# Nanobody mutations against a blue copper protein

The target is a blue (type 1) copper domain-containing protein from Methanomicrobia.

Target sequence: MVAITLTAEGMAFDTKEITVPAGSPVEMTFENRDTGVPHNFALYRDSSAAEKFFAGEVITGPKTVTYTFTAPSGKGRFFFRCDVHPKMMTGAFVTT

Starting nanobody, numbered sequentially: EVQLQESGGGLVQAGGSLRLSCAASGRTESIDMMGWFRQAPGKEREFVAEIDVDDGSTYYADSVKGRFTISRDNAKNTVYLQMNSLKPEDTAVYYCAALTFLVGLTMYWGQGTQVTVSS

All structures and binding effects here are computed, not measured.

## Leu99Val

The starting nanobody is the first reference. Its Leu99, in CDR3, rests against the target's Met11 and Val37. If the binder takes on Leu99Val, its engagement will likely be impaired. No reliable pose emerges, but the shorter valine may fail to reach these hydrophobic partners.

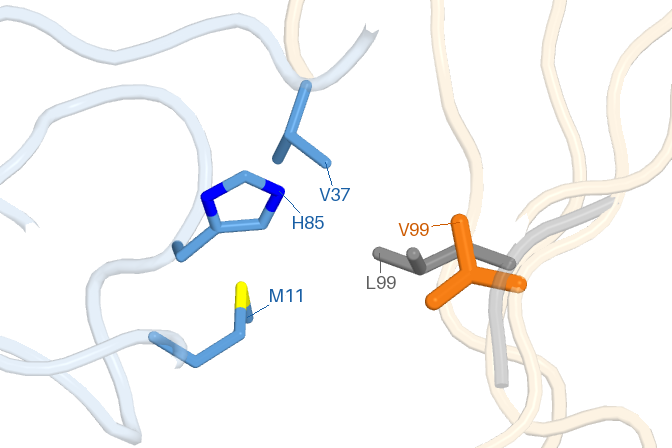
Leu99Val overlaid on the earlier pose, with the old side chain gray, the new one orange and target Met11, Val37 and His85 blue. These views use one predicted model apiece and draw its polar contacts as dashes; only those that persist from model to model count as bonds in the text.

## Leu99Tyr

Leu99Tyr puts an aromatic ring in place of the same leucine. Predicted binding is equivalent to the reference, so Leu99 stays. The pose is uncertain, though a larger side chain seems better tolerated here than a smaller one.

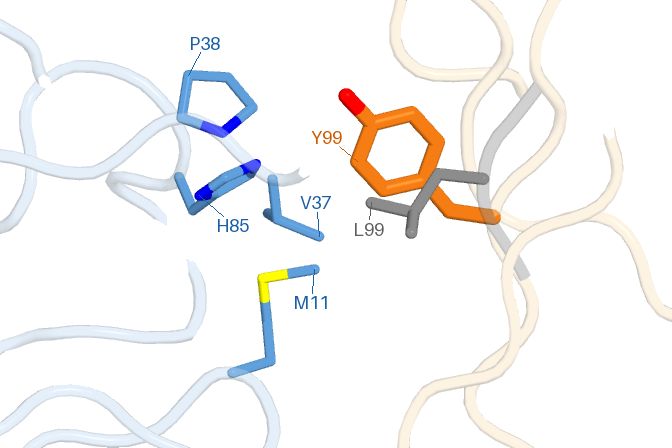
Leu99Tyr with target Met11, Val37, Pro38 and His85.

## Glu50Asp/Asp54Gly/Asp55Asn

In CDR2, Glu50 hydrogen-bonds to target His85, Asp54 has no stable contact, and Asp55 forms a salt bridge with target Lys87. The predicted outcome is a loss of affinity. Without a dependable pose, shorter reach at 50 and lost negative charge are both plausible causes.

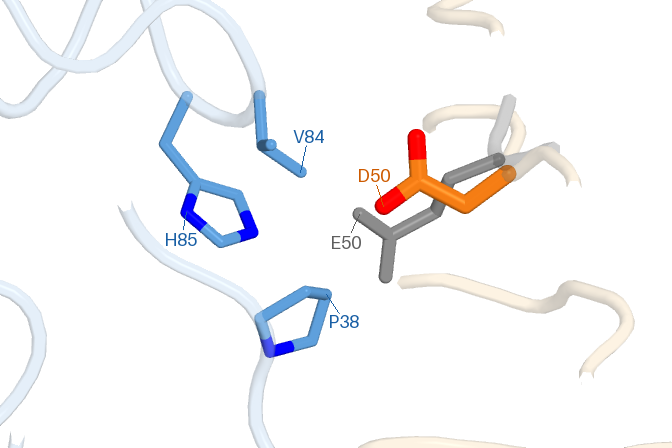
Glu50Asp with target Pro38, Val84 and His85.

## Tyr59Trp

Tyr59, in CDR2, lies against the target's Val58, Asp83 and Val84. With tryptophan, modelled binding is weakened relative to the reference. The placement is unresolved, but the double ring may be too bulky.

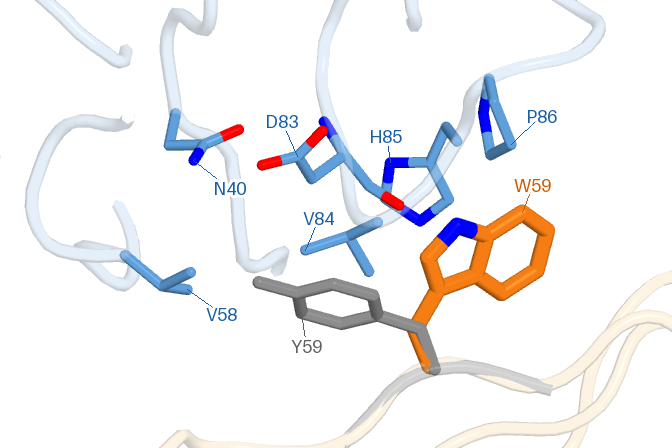
Tyr59Trp overlaid on the earlier pose, with target Asn40, Val58 and Asp83 through Pro86.

## Tyr59Phe

Tyr59Phe removes only the hydroxyl from that same tyrosine. With this mutation, engagement will likely be enhanced, and the design becomes the reference. Phe59 touches Asp83 and Val84, while its Val58 contact and Glu50's hydrogen bond drop out. The contacts don't explain the gain, though a plain ring may avoid the cost of burying a hydroxyl.

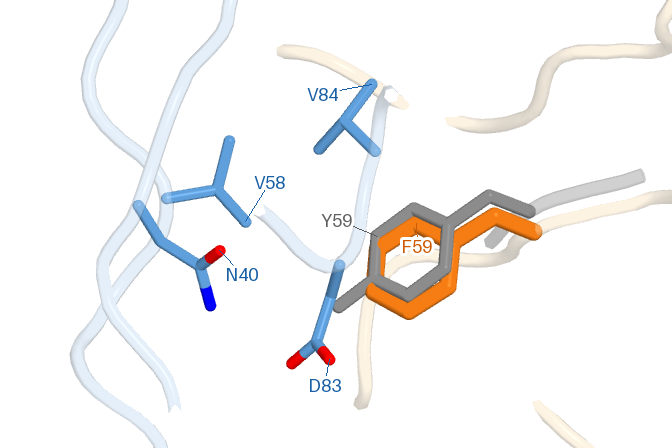
Tyr59Phe with target Asn40, Val58, Asp83 and Val84.

## Glu50Asp/Asp55Phe/Leu105Glu

Glu50 now leans on target Val84, Asp55 pairs with Lys87, and CDR3's Leu105 covers Gly10, Met11 and Asp34. Against the reference, predicted binding is far worse. No convincing pose results. Glutamate beside target Asp34 could be repelled, and phenylalanine cannot form a salt bridge, but the effects can't be separated.

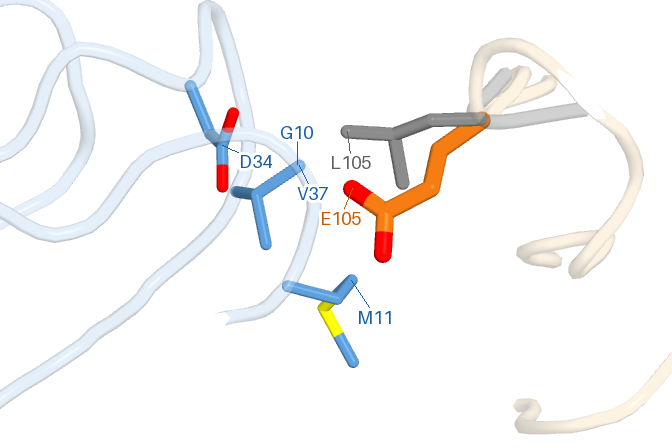
Leu105Glu overlaid on the earlier pose, with target Gly10, Met11, Asp34 and Val37.

## Met33Tyr

Met33, in CDR1, contacts the target's His85. The predicted outcome of Met33Tyr is a gain of affinity, making this the new reference. Tyr33 reaches both His85 and Met11, Glu50 regains its hydrogen bond, and Leu99 and Leu105 pick up contact with Val37. The broad ring probably fills space between the two target side chains and helps seat the neighboring loops.

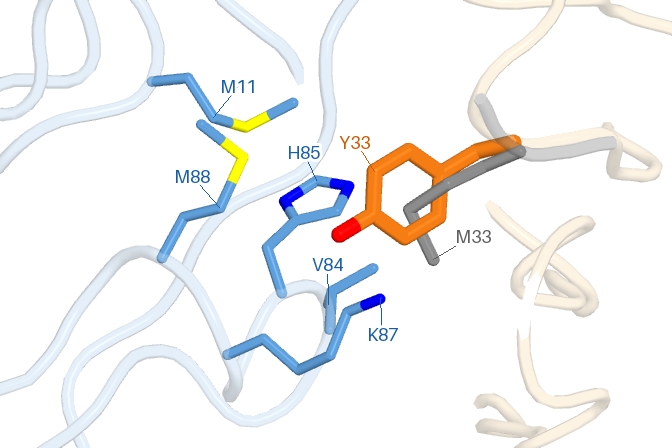
Met33Tyr with target Met11, Val84, His85, Lys87 and Met88.

## Leu102Tyr/Val103Arg/Met107Lys

In CDR3, Leu102 and Val103 make no lasting contact, while Met107 sits on target Gly36 and Val37. Modelled binding improves on the reference, and all three mutations carry forward.

Tyr102 and Arg103 stay off the target. Lys107 touches Gly36 and hydrogen-bonds to its backbone, as lysine's amine can do with an exposed carbonyl. That may outweigh the contacts lost (Phe47 and Glu50 with Val84, Leu105 and position 107 with Val37), but no design tests the lysine alone.

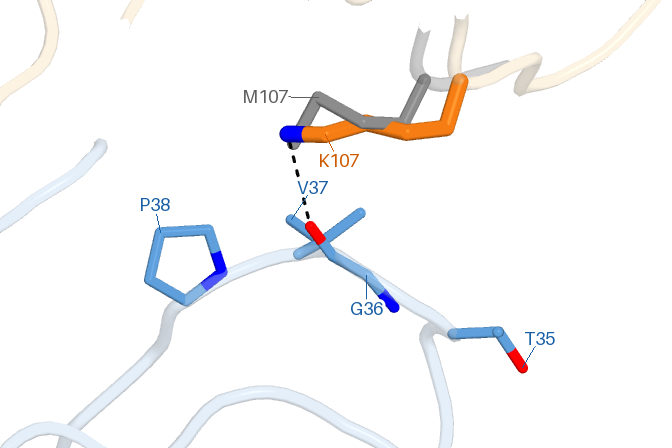
Met107Lys with target Thr35, Gly36, Val37 and Pro38.

## Val53Trp

Val53, in CDR2, has no regular partner on the target. If the binder takes on Val53Trp, its engagement will likely be preserved. Tryptophan finds no partner either, which probably explains the indifference, and the reference stands.

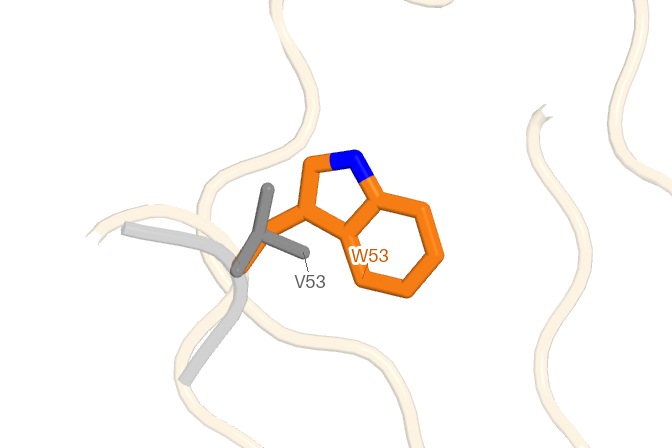
Val53Trp, with no target residue near enough to draw.

## Tyr33Ile/Glu50Ser/Lys107Tyr

Tyr33 spans the target's Met11 and His85, Glu50 bonds to His85, and Lys107 bonds to Gly36. Compared with the reference, this design is predicted to bind far worse.

The pose shifts. Ile33 keeps only His85, Ser50 has no stable contact, and Tyr107 meets Val37, Pro38 and His85, hydrogen-bonding to the last. Leu105 gains Met88, but Phe47 loses Pro38, Phe59 loses Val84 and Leu99 loses Val37. Binder Lys65 also approaches the like-charged target Lys52. The new contacts apparently cannot make up for the disturbed packing.

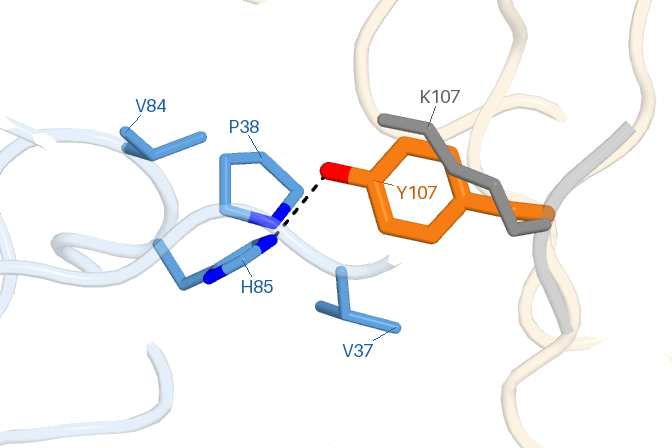
Lys107Tyr with the old binder overlaid on the new pose, showing target Val37, Pro38, Val84 and His85.

## Glu29Ser

Glu29, in CDR1, makes no consistent target contact. The prediction for Glu29Ser is no change in affinity, so it isn't kept. Serine is equally uninvolved, suggesting that this charge matters little.

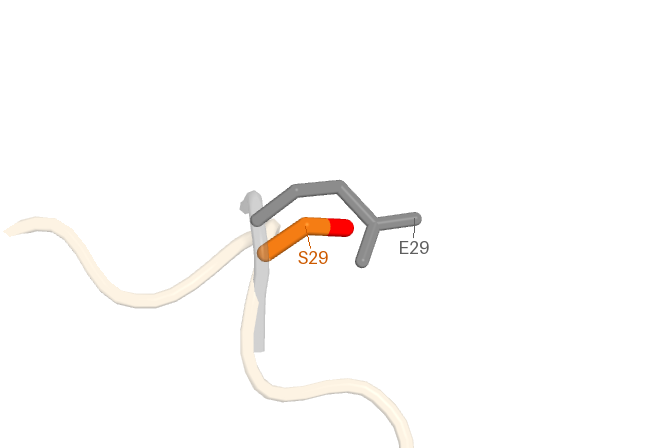
Glu29Ser, with no target residue close enough to show.

## Asp52Ala/Asp55Gly/Phe101Trp

In CDR2, Asp52 forms a salt bridge with target Lys87, which Asp55 now only grazes. CDR3's Phe101 lies against Met11 and Met88. Computed binding is greatly weakened relative to the reference, and the model cannot settle on a pose. Removing two carboxylates near Lys87 could be responsible, as could crowding the methionines with tryptophan.

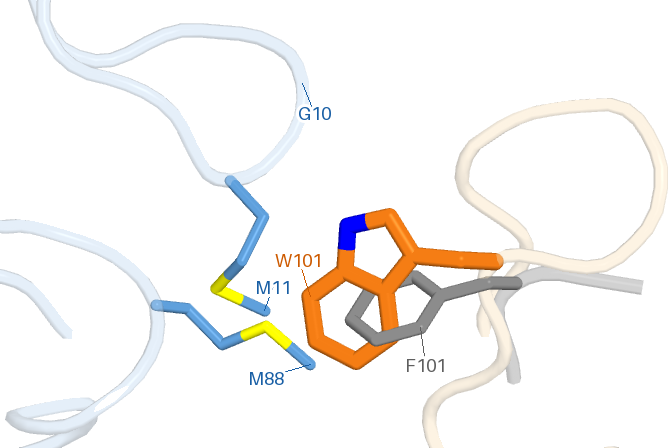
Phe101Trp with target Gly10, Met11 and Met88.

## Asp32Asn

Asp32, in CDR1, has no persistent contact. With Asp32Asn, engagement will likely be preserved, and the reference is unchanged. Asparagine also stays clear of the target, so the charge seems dispensable.

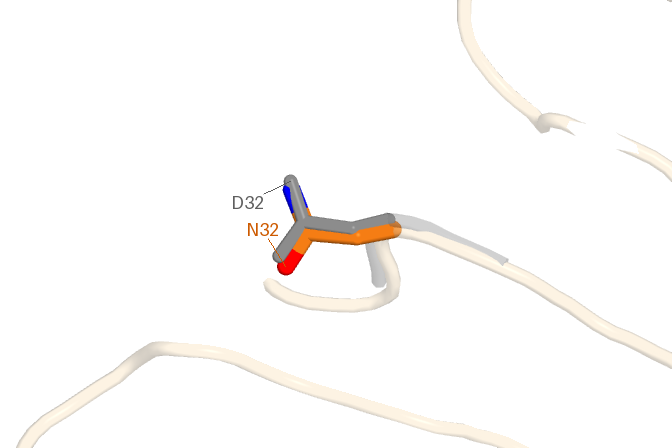
Asp32Asn, with no target residue within drawing range.

## Tyr33Ile/Phe101Asp/Lys107Asn

Tyr33 and Phe101 share target Met11 and touch His85 and Met88 respectively, while Lys107 holds the Gly36 backbone. Predicted binding is far worse than the reference. There is no trustworthy pose, but aspartate is a poor match for methionines, and the other two replacements give up reach. Any of them could contribute.

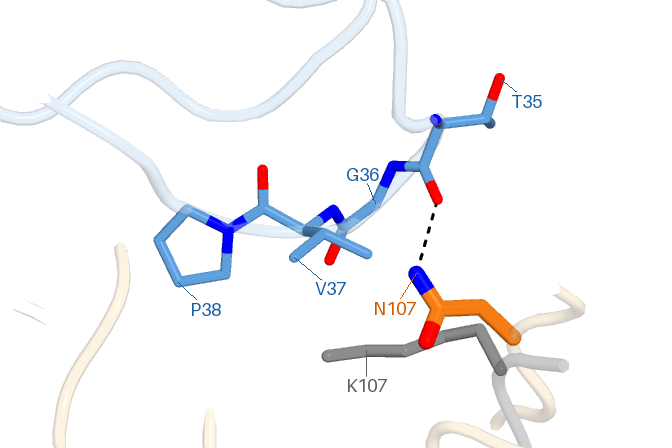
Lys107Asn with target Thr35, Gly36, Val37 and Pro38.

## Asp54Asn

In the current reference, Asp54 of CDR2 forms a salt bridge with target Lys87. The predicted outcome of Asp54Asn is a large loss of affinity. Asn54 has no stable contact, and a new one between Tyr33 and Met88 doesn't compensate. Since asparagine is nearly the same size, the missing charge is the likely cause.

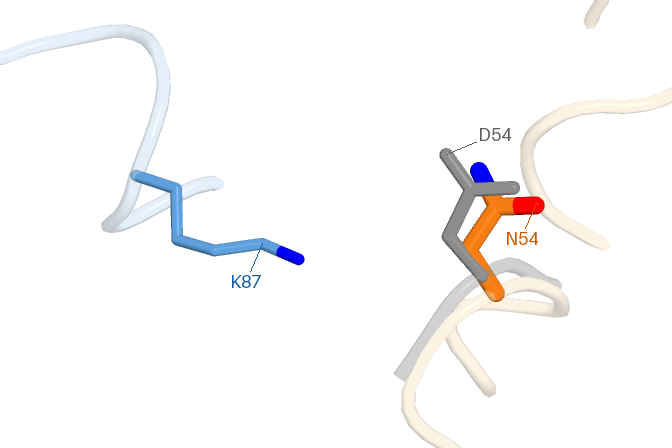
Asp54Asn with target Lys87.

## Asp32Asn/Val53Trp/Phe101Leu

Asp32 and Val53 are off the target, while Phe101 touches Met11 and Met88. Modelled binding improves, and this design becomes the reference.

Asn32 and Trp53 remain uninvolved. Leu101 keeps both methionines, and Leu105 regains Val37. The first two mutations were each neutral alone, which points toward leucine fitting better than a rigid ring, though a combined effect remains possible.

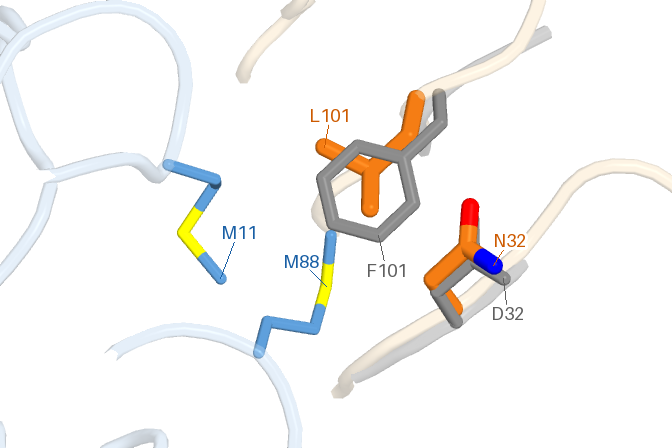
Phe101Leu and Asp32Asn with target Met11 and Met88.

## Tyr33Leu/Glu50Leu/Leu99Val

Tyr33 contacts target Met11 and His85, Glu50 bonds to His85, and Leu99 touches Val37. If the binder takes on these mutations, its engagement will likely be severely impaired. The pose is undetermined. Leu99Val was already unfavorable in the starting design, and losing both the ring and the hydrogen bond at His85 may add to it.

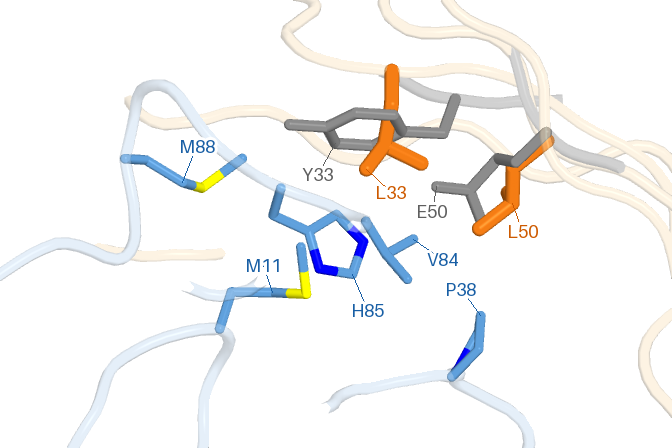
Tyr33Leu and Glu50Leu with target Met11, Pro38, Val84, His85 and Met88.

## Tyr33Asp/Leu101His/Leu105Thr

Tyr33, Leu101 and Leu105 surround target Met11, and also reach His85, Met88, Gly10, Asp34 and Val37 between them. Against the reference, predicted binding is far worse, with no credible pose. All three replacements are more polar, so together they probably strip away the hydrophobic cover around Met11.

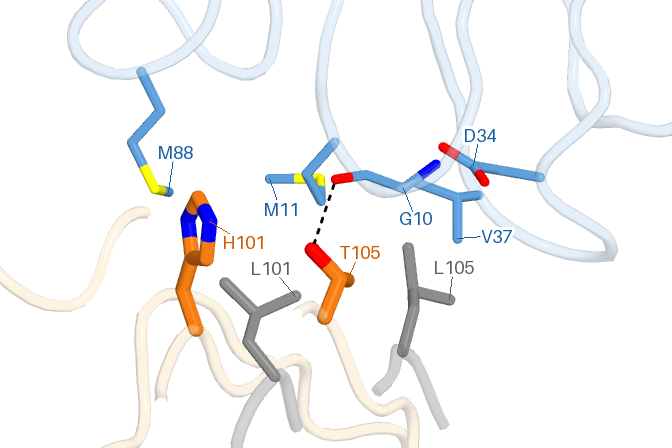
Leu105Thr and Leu101His with target Gly10, Met11, Asp34, Val37 and Met88.

## What this target wants from a binder

The best design carries Asp32Asn/Met33Tyr/Val53Trp/Tyr59Phe/Phe101Leu/Leu102Tyr/Val103Arg/Met107Lys. It is predicted to bind far better than the start, with a confidently modelled interface.

Final sequence: EVQLQESGGGLVQAGGSLRLSCAASGRTESINYMGWFRQAPGKEREFVAEIDWDDGSTFYADSVKGRFTISRDNAKNTVYLQMNSLKPEDTAVYYCAALTLYRGLTKYWGQGTQVTVSS

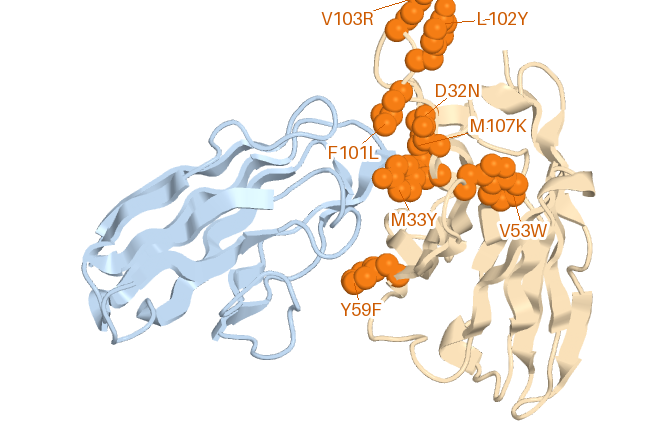
The final complex, with the target pale blue, the binder pale orange and the mutated side chains as orange spheres.

The predictions favor hydrophobic cover over the target's Met11, Val37 and Met88, supplied by binder leucines at 99, 101 and 105 and by a tyrosine at 33 that also reaches His85. At 59, phenylalanine does best against Val58, Asp83 and Val84. Framework Phe37 and Phe47, never varied, rest on target Pro38.

Around that patch, they favor aspartates at binder positions 52, 54 and 55, facing target Lys87. The final model shows salt bridges from 52 and 55, but the only single-mutation evidence is for 54. Glu50 bonding to His85 and Lys107 bonding to the Gly36 backbone also look useful, although neither was tested alone.

The predictions argue against valine at 99, tryptophan at 59, removing negative charge near Lys87, and combinations that put polar or charged side chains around Met11. Binder positions 29, 32 and 53 make no stable contact and appear tolerant of the substitutions tried.